# A nanobody against the Phe-centred face of Cas2

A phenylalanine on one strand of Cas2, a CRISPR-associated endoribonuclease from Aquificota, marked the site examined here. An arginine followed it along the strand, and an arginine-rich helix lay alongside. The binder was a nanobody (VHH) of 122 residues, numbered sequentially along its chain. All structures and binding effects described here were computed, and none was measured.

Target sequence: MKYVVAYDISETPVRVKVSRLLSRYGFRIQLSVFYLPDISEAEVDALYRNIKKLVNPRTDRVFFYPIQQVDIFEGYPFESPEVLLL

Starting nanobody: QVQLVESGGGLVQAGGSLRLSCAASGLILDDDPLGWFRQAPGKEREFVAAILPGDRLAYADSVKGRFTISRDNSKNTQYLQMNSLKPEDTAVYYCAAQVDDDDDDYGVTLYWGQGTQVTVSS

Folding the sequences together gives this model.
């Protein structure tokens, strides 16, 4: 199954933990959005429960969207990525 | 810090094979998500294949059984072996790697290569 997970999490340590949990199953495609290209129902349920334990329901939002596919639109790319010398 | 360089694209006849390479620097291809996306003419960029933490493999339905993602940790390089190529596989193929940087507020960033053209003729 395929999911998109979108979140708005106030506390940085919690946000880092959630992004690391989601990274076990997919890619961050926007600042607060992950694409999970191949995940089971049981894995989604476990992920949901683990994230729920970490977040503050008064300030945080986390949504799980089952999807058929994701199309990634790159807006204006950075002008000269000739070689990324980071 | 992160640099991804794709190679191995080109023109090939339908039914043929190509092997794409993505050499990484500024990161270790270890437990972080890495993979390939593609963008066909007139379409948006779509997922192709990934190696996820714990060596978990994922493939788009359209490439399952034809494409194989792998990596060579000694060369810090990932590969996409593309067999039984079809005209609909024609696209720019982008290498992707996710980096967990503890110095960043979000700590996790997805990086892209510049892409390599694959053209499959009928």
């Amino acid at each position: 199954m395929k999911y998109v997970v979108a979140y708005d999490i106030s506390e940085t340590p919690v946000r880092v933990k959630v992004s690391r949990l989601l990274s076990r199953y997919g890619f961050r495609i926007q600042l607060s959005v992950f694409y999970l290209p191949d995940i089971s129902e049981a894995e989604v349920d476990a992920l949901y429960r683990n994230i729920k334990k970490l977040v503050n329901p008064r300030t945080d939002r986390v949504f799980f969207y089952p999807i058929q596919q994701v199309d990634i639109f790159e807006g204006y790319p950075f002008e000269s990525p000739e070689v990324l010398l980071l | 810090q992160v640099q991804l360089v794709e190679s191995g694209g080109g023109l090939v006849q339908a039914g043929g094979s190509l092997r794409l390479s993505c050499a990484a620097s500024g990161l270790i291809l270890d437990d972080d998500p890495l993979g390939w996306f593609r963008q066909a003419p007139g379409k948006e960029r779509e997922f192709v294949a990934a190696i996820l933490p714990g060596d978990r493999l994922a493939y788009a339905d359209s490439v399952k059984g034809r494409f194989t993602i792998s990596r060579d940790n000694s060369k810090n390089t990932q590969y996409l072996q593309m067999n039984s190529l079809k005209p609909e596989d024609t696209a720019v193929y982008y290498c992707a790697a996710q980096v967990d940087d503890d110095d960043d507020d979000y700590g996790v960033t997805l990086y892209w290569g510049q892409g390599t053209q694959v053209t499959v003729s009928s």

In the starting model, the nanobody's Pro33, Phe37, Phe47, Ala50 and Leu110 surrounded that phenylalanine, the target's Phe27. CDR2 lay against the target's Arg24, Tyr25 and Gly26, while the aspartate-rich CDR3 reached towards its Arg15, Arg20 and Arg28. Each variant was made from the current lead, the best design up to that point, and compared with it.

## The CDR2 rim and CDR1

The first variant combined Pro53 to Tyr and Ala58 to Lys in CDR2 with Val108 to Ser in CDR3, and predicted affinity fell sharply. Pro53 had rested on the target's Ser23 and Arg24, Ala58 had grazed its Pro37 and Asp38, and Val108 had leaned on its Arg28. The variant could not be placed reliably, and the three effects could not be separated.

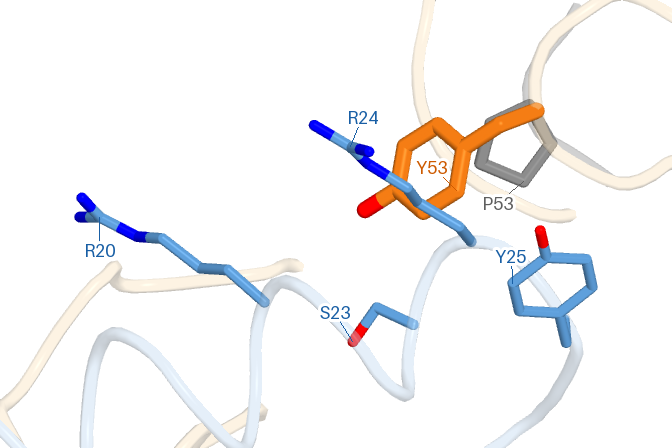
Pro53 to Tyr, laid onto the earlier pose near the target's Ser23 and Arg24, with the old side chain gray, the new one orange and target residues blue. Here and below, any dashes link polar atoms that lie close in one sampled model; a bond that most other predictions lack is treated as absent in the text.

Ala58 to Lys on its own also made predicted binding much weaker, again leaving no dependable pose. A lysine might have paired with the target's Asp38, but the result suggested that this spot tolerated a long, charged side chain poorly.

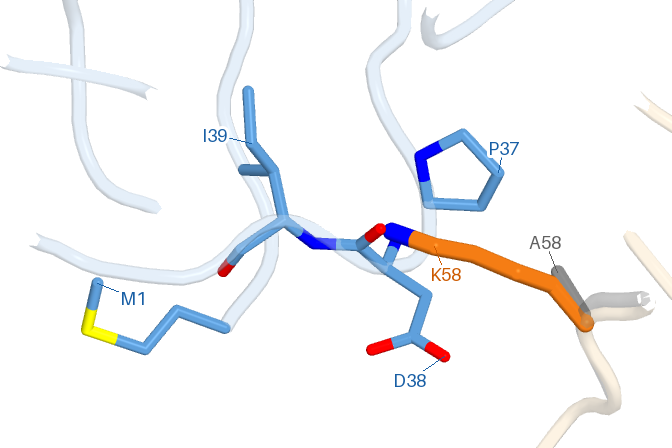
Ala58 to Lys, laid onto the earlier pose beside the target's Pro37 and Asp38.

With Pro33 to Ile in CDR1, predicted affinity was essentially unchanged. Proline had touched the target's Ser23, Gly26 and Phe27, whereas isoleucine kept only Phe27. The nanobody shifted, its Tyr59 gaining a backbone hydrogen bond to the target's Asp38 as its Ala50 and Leu110 left Phe27. Gains and losses apparently balanced, and the starting design remained the lead.

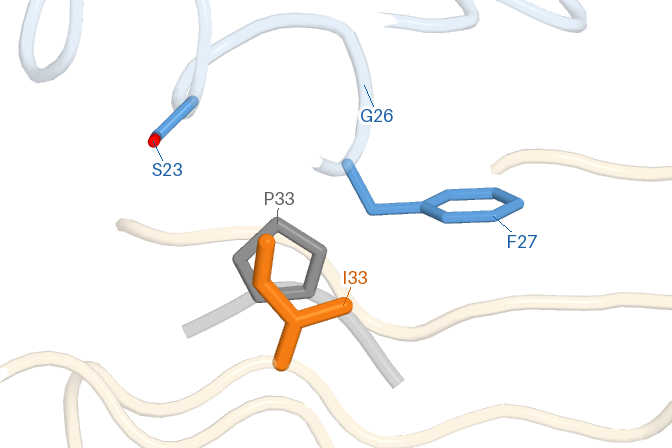
Pro33 to Ile, with the target's Ser23, Gly26 and Phe27.

## CDR3 at the helix and the flank of CDR2

Asp105 to Tyr in CDR3 increased predicted affinity. The aspartate had only brushed the target's Arg15 and Val16. Tyrosine lay against Thr12 and Arg15 of the target and hydrogen-bonded to the latter, while the nanobody's Tyr106 gained a backbone hydrogen bond to the target's Ser19. An aromatic ring with a hydroxyl can offer arginine both a surface and a polar partner, which probably explained the gain. This variant became the current lead.

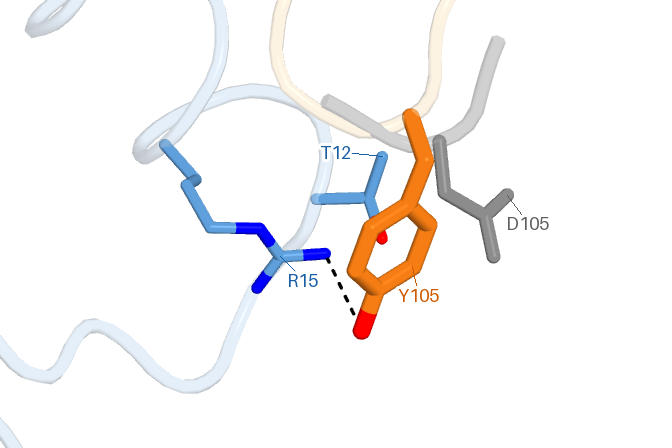
Asp105 to Tyr, with the target's Thr12 and Arg15.

Predicted binding was weaker when Leu57 to His and Ala58 to Asn in CDR2 were joined by Thr109 to Phe in CDR3. His57 made no lasting contact, Asn58 touched the target's Asp38 as well as Pro37, and Phe109 reached its Pro81. Elsewhere, the nanobody's Tyr106 left the target's Arg15, and Val108 moved from the target's Phe34 to the helix. No single mutation could be blamed, and none was kept.

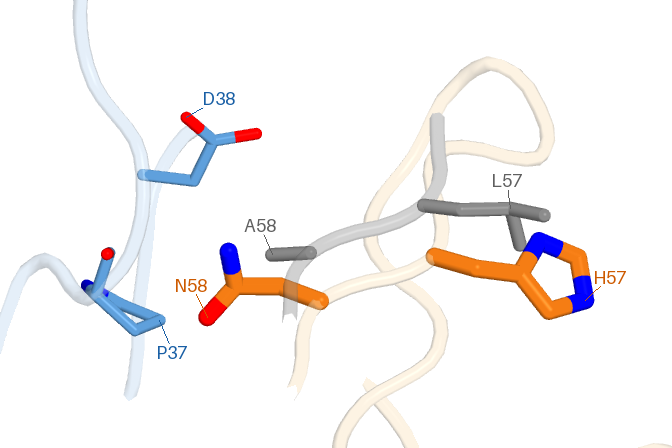
Ala58 to Asn and Leu57 to His, near the target's Pro37 and Asp38.

## CDR2 over the target's Tyr25

Leu52 to Asp in CDR2 caused a large decrease in predicted affinity, and no convincing complex emerged. Leucine had rested on the target's Tyr25. Burying a carboxylate against an aromatic ring would strip it of water with little in return, a likely reason for the loss.

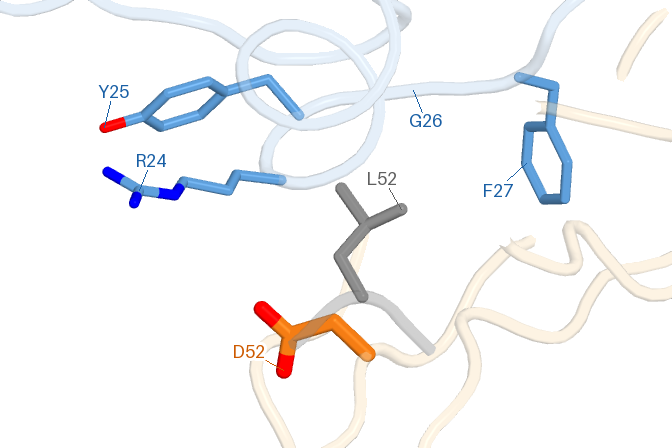
Leu52 to Asp, laid onto the earlier pose by the target's Tyr25, Gly26 and Phe27.

Leu52 to Phe made predicted binding stronger. Where leucine had met only the target's Tyr25, the ring spread across Arg24, Tyr25, Gly26, Phe27 and Pro37, and the nanobody's Tyr59 gained a backbone hydrogen bond to the target's Asp38. Fuller coverage of this largely nonpolar patch seemed to outweigh lost framework contacts, including the salt bridge from the nanobody's Asp61 to the target's Lys2. Phe52 was carried forward.

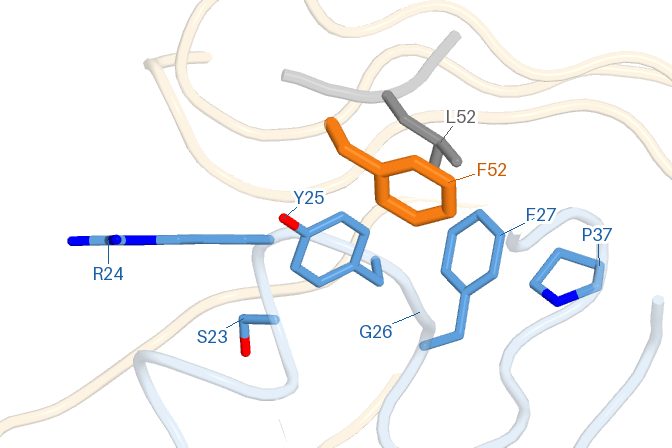
Leu52 to Phe, with the target's Arg24, Tyr25, Gly26, Phe27 and Pro37.

After Phe52 to Lys, predicted affinity fell steeply and the pose became uncertain. Lysine gave up the ring's broad surface and brought a positive charge near the target's Arg24. Together with the aspartate result, this suggested that the patch disfavored either charge.

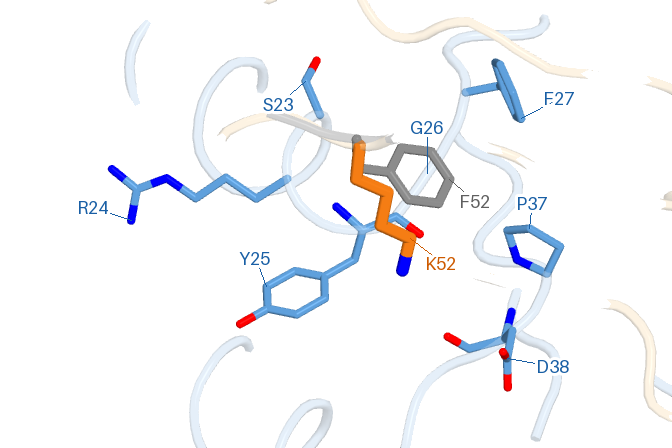
Phe52 to Lys, laid onto the earlier pose among the target's Arg24, Tyr25, Phe27 and Pro37.

A variant carrying Leu34 to Ile in CDR1 with Phe52 to Glu and Tyr59 to Lys in CDR2 had far weaker predicted binding and no trustworthy pose. Leu34 had scarcely reached the target's Phe27, and Tyr59 had bonded to its Asp38 through the backbone. Another charge at position 52 was a plausible cause, although it was not isolated here.

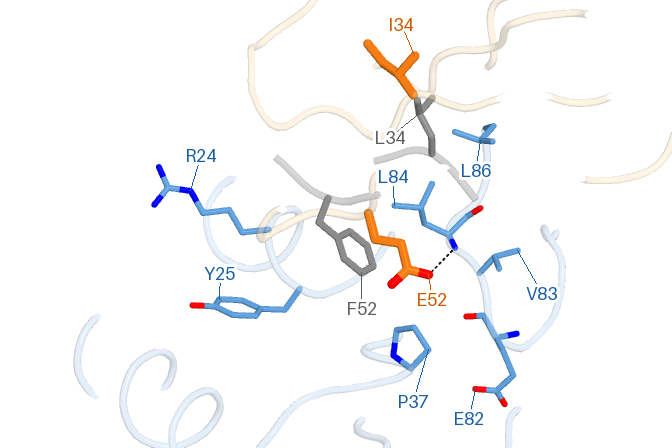
Phe52 to Glu and Leu34 to Ile, with target residues including Arg24, Tyr25, Pro37 and Leu84.

## The Asp38 loop and the base of CDR3

Ala58 to Pro, Val108 to Ala and Leu110 to Gly together decreased predicted affinity. Pro58 kept alanine's contact with the target's Asp38, and Ala108 formed a backbone hydrogen bond to its Arg28, where valine by then had no stable partner. However, Gly110 lost leucine's contact with the target's Phe27, and the nanobody's Tyr59 lost its backbone bond. Uncovering Phe27 may have contributed, and the lead was retained.

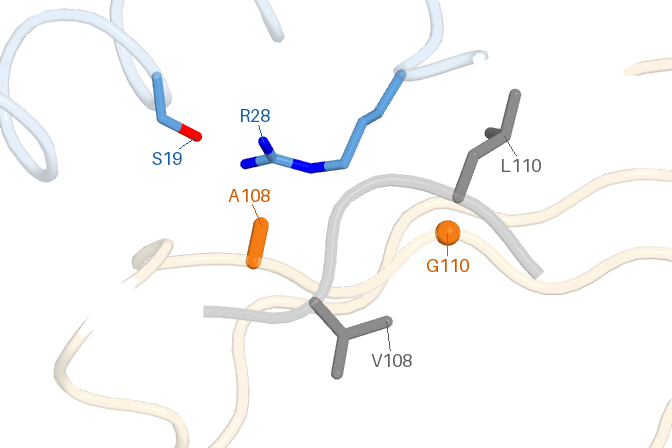
Val108 to Ala and Leu110 to Gly near the target's Ser19 and Arg28, with the earlier nanobody laid onto the new pose.

Ala58 to Ser left predicted affinity about level. The hydroxyl hydrogen-bonded to the target's Asp38, but the nanobody's Tyr59 lost its bond to that residue, and Arg56 lost its salt bridge to the target's Glu43. A small polar group thus seemed tolerable without being useful, and alanine stayed.

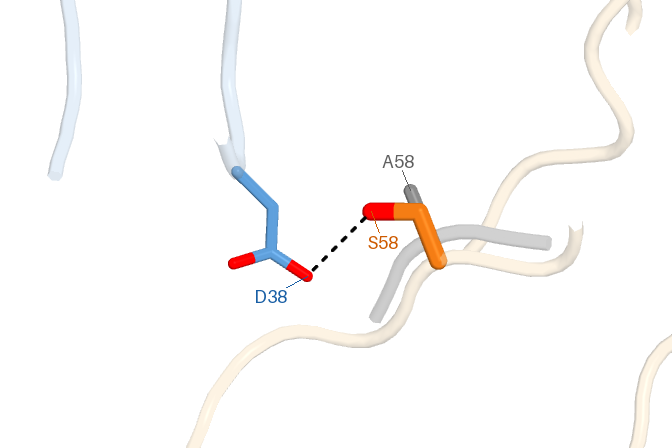
Ala58 to Ser, beside the target's Asp38.

## CDR3 along the target's Arg28

Predicted affinity rose with Asp104 to Leu, which gave the next lead. Aspartate had formed a salt bridge with the target's Arg15, whereas leucine lay against its Arg28. The nanobody's Asp101 gained a salt bridge to Arg28 and Thr109 a hydrogen bond to that residue's backbone, although Asp100 lost its bridge to the target's Arg20. The benefit probably came from the loop regrouping around Arg28 more than from hydrophobicity itself.

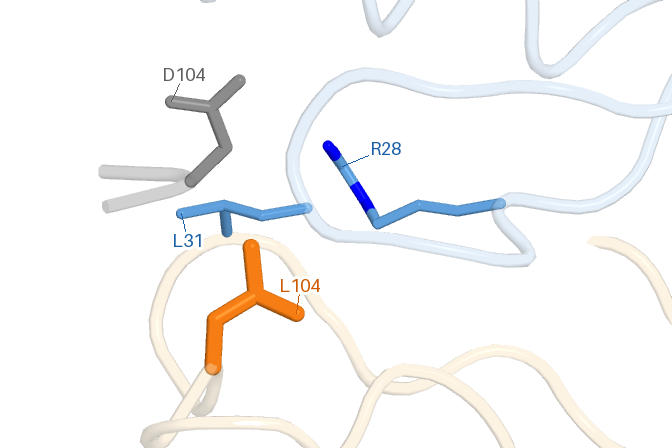
Asp104 to Leu near the target's Arg28 and Leu31, with the earlier nanobody laid onto the new pose.

Tyr106 to Asp lowered predicted affinity and was set aside. The tyrosine had no persistent contact in this lead, while aspartate hydrogen-bonded to the target's Tyr7 and Ser19 and formed a salt bridge with its Arg28. Yet the pose moved, and the nanobody's Gln98, Asp101 and Leu104 all lost side-chain contacts with Arg28. In this setting, the new carboxylate appeared to displace existing partners of the arginine.

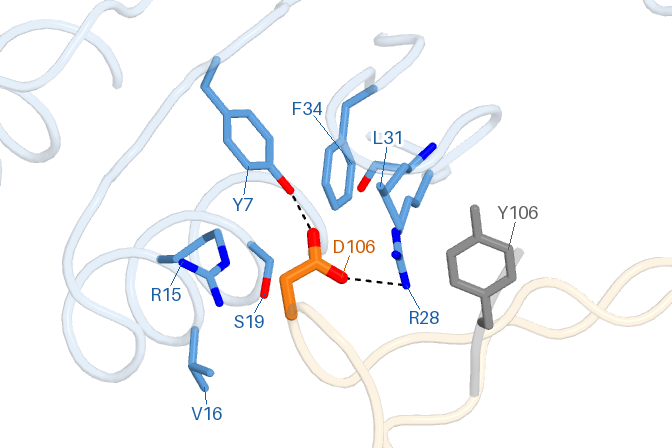
Tyr106 to Asp among the target's Tyr7, Ser19 and Arg28, with the earlier nanobody laid onto the new pose.

Combining Leu34 to Tyr, Val108 to Ile and Leu110 to Phe also weakened predicted binding. Tyr34 remained at the fringe of the target's Phe27, Phe110 kept leucine's contact with that ring, and Ile108 reached the target's Arg28 and Leu31. The nanobody shifted, its Gln98 losing a hydrogen bond to the target's Ser23 and its Asp101 the bridge to Arg28. The added bulk may have unseated it, though no one mutation was implicated.

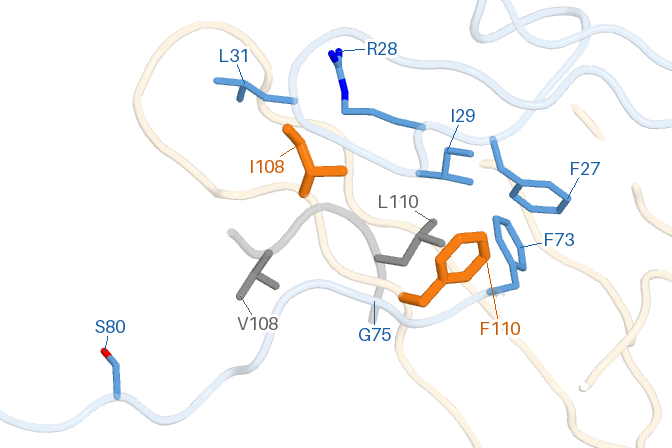
Leu110 to Phe and Val108 to Ile, near the target's Phe27, Arg28 and Leu31.

Leu110 to Ile produced a large fall in predicted affinity. Isoleucine still touched the target's Phe27, but the pose changed: the nanobody's Phe47 left that ring, Pro53 left the target's Ser23, and Tyr59 lost its backbone bond. Branching nearer the backbone may have altered the fit, although the contacts did not explain so large a loss.

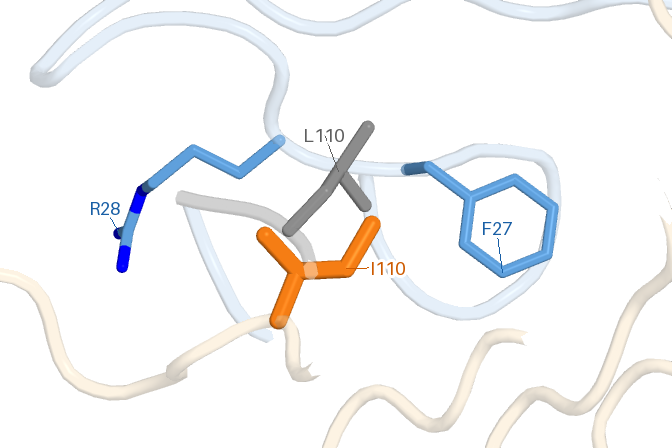
Leu110 to Ile, with the target's Phe27 and Arg28.

Predicted binding was far weaker with Gln98 to Tyr at the start of CDR3. The glutamine had hydrogen-bonded to the target's Ser23 and to the backbone of its Arg28, linking helix and strand. Tyrosine merely lay against Arg28, and in the shifted pose the nanobody's Asp101, Leu104 and Thr109 lost their hold on it. A rigid ring presumably could not reproduce the amide's bonding geometry.

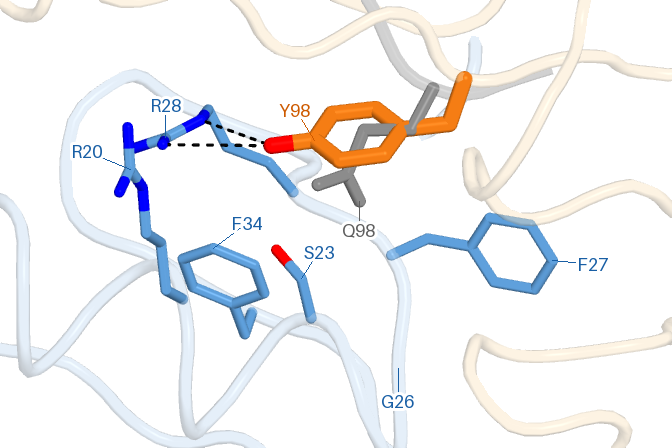
Gln98 to Tyr, among the target's Ser23, Phe27 and Arg28.

## CDR2 and the middle of CDR3

Phe52 to Arg, Arg56 to Tyr and Leu104 to Asp together decreased predicted affinity greatly, with no reliable pose. They removed the ring over the target's Tyr25, the arginine that bonded to its Asp38 backbone and Glu43, and the leucine against its Arg28. The result agreed with the other charged residues at position 52, but any of the three could have contributed.

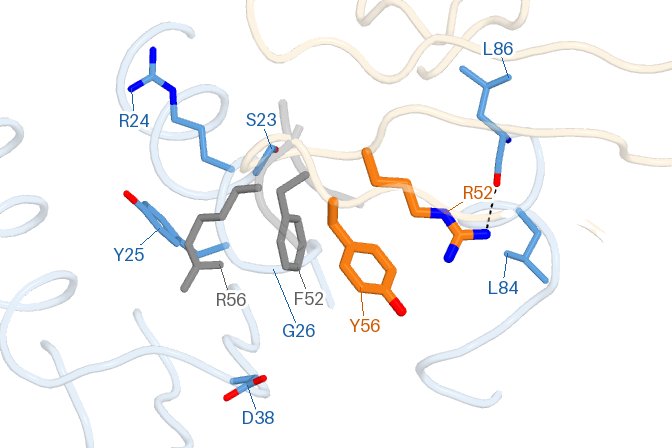
Phe52 to Arg and Arg56 to Tyr, with target residues including Arg24, Tyr25 and Asp38.

With Gly54 to Lys, Leu104 to Glu and Tyr106 to Asp, predicted affinity increased, and the variant became the lead. In a shifted pose, Glu104 and Asp106 both formed salt bridges with the target's Arg28, and Asp106 also hydrogen-bonded to its Tyr7, Ser19 and Ser32. The nanobody's Asp100 regained the target's Arg20. Lys54, replacing a glycine with no lasting contact, sat near the like charge of the target's Arg24 and offered no evident benefit. Since Asp106 alone had lowered predicted affinity, its value apparently depended on its companions. Glu104 was the likelier partner, but was not isolated.

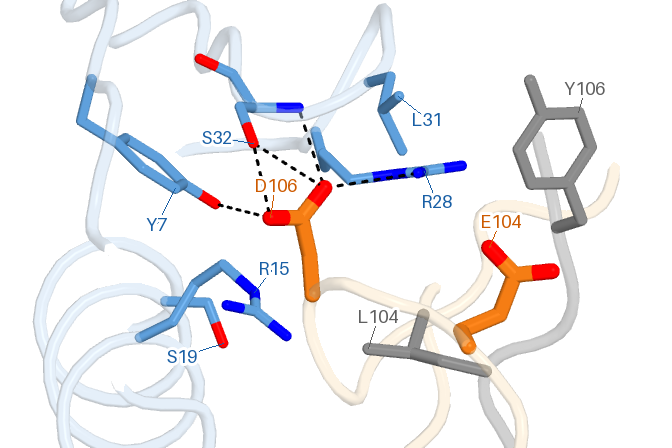
Tyr106 to Asp and Leu104 to Glu near the target's Tyr7, Arg28 and Ser32, with the earlier nanobody laid onto the new pose.

Asp106 to Gln made predicted binding much weaker. Glutamine touched only the target's Leu31, abandoning the salt bridge and hydrogen bonds, and as the pose moved the nanobody's Tyr105 lost its backbone bond to the target's Arg15. In this version of the loop, the short carboxylate appeared to be an anchor that a longer, neutral amide could not replace.

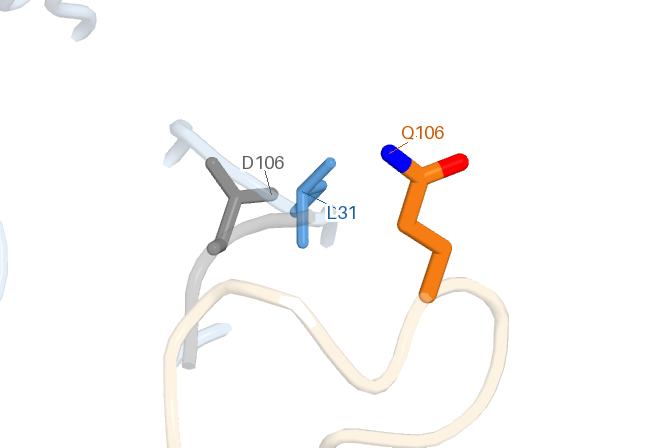
Asp106 to Gln beside the target's Leu31, with the earlier nanobody laid onto the new pose.

## The interface as a whole

The best design overall carried Leu52 to Phe, Gly54 to Lys, Asp104 to Glu, Asp105 to Tyr and Tyr106 to Asp. Its predicted affinity was far higher than that of the starting nanobody, and its interface was modelled with confidence.

Final nanobody: QVQLVESGGGLVQAGGSLRLSCAASGLILDDDPLGWFRQAPGKEREFVAAIFPKDRLAYADSVKGRFTISRDNSKNTQYLQMNSLKPEDTAVYYCAAQVDDDDEYDGVTLYWGQGTQVTVSS

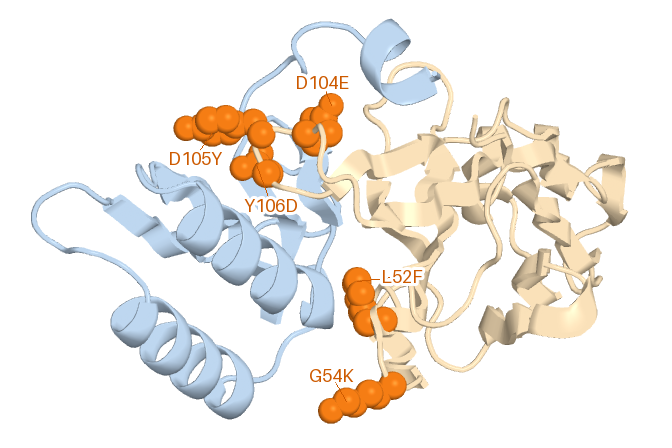
The final complex, with the target pale blue, the nanobody pale orange and the side chains that differ from the start as orange spheres.

The predictions favored a nonpolar centre around the target's Tyr25 and Phe27, covered by phenylalanine at nanobody position 52 and leucine at 110. Beside it, they favored Gln98 linking the target's Ser23 and Arg28, and Tyr105 against its Arg15. Carboxylates at nanobody positions 100 and 102 met the target's Arg20, and those at 104 and 106 met its Arg28, although Asp106 was favored only alongside Glu104 and Lys54. At the rim, the nanobody's Arg56 paired with the target's Glu43, and position 58 suited a small residue such as alanine or serine. The changes to avoid, according to the predictions, were a charge at 52, lysine at 58, tyrosine at 98, isoleucine at 110 and glutamine in place of an established Asp106.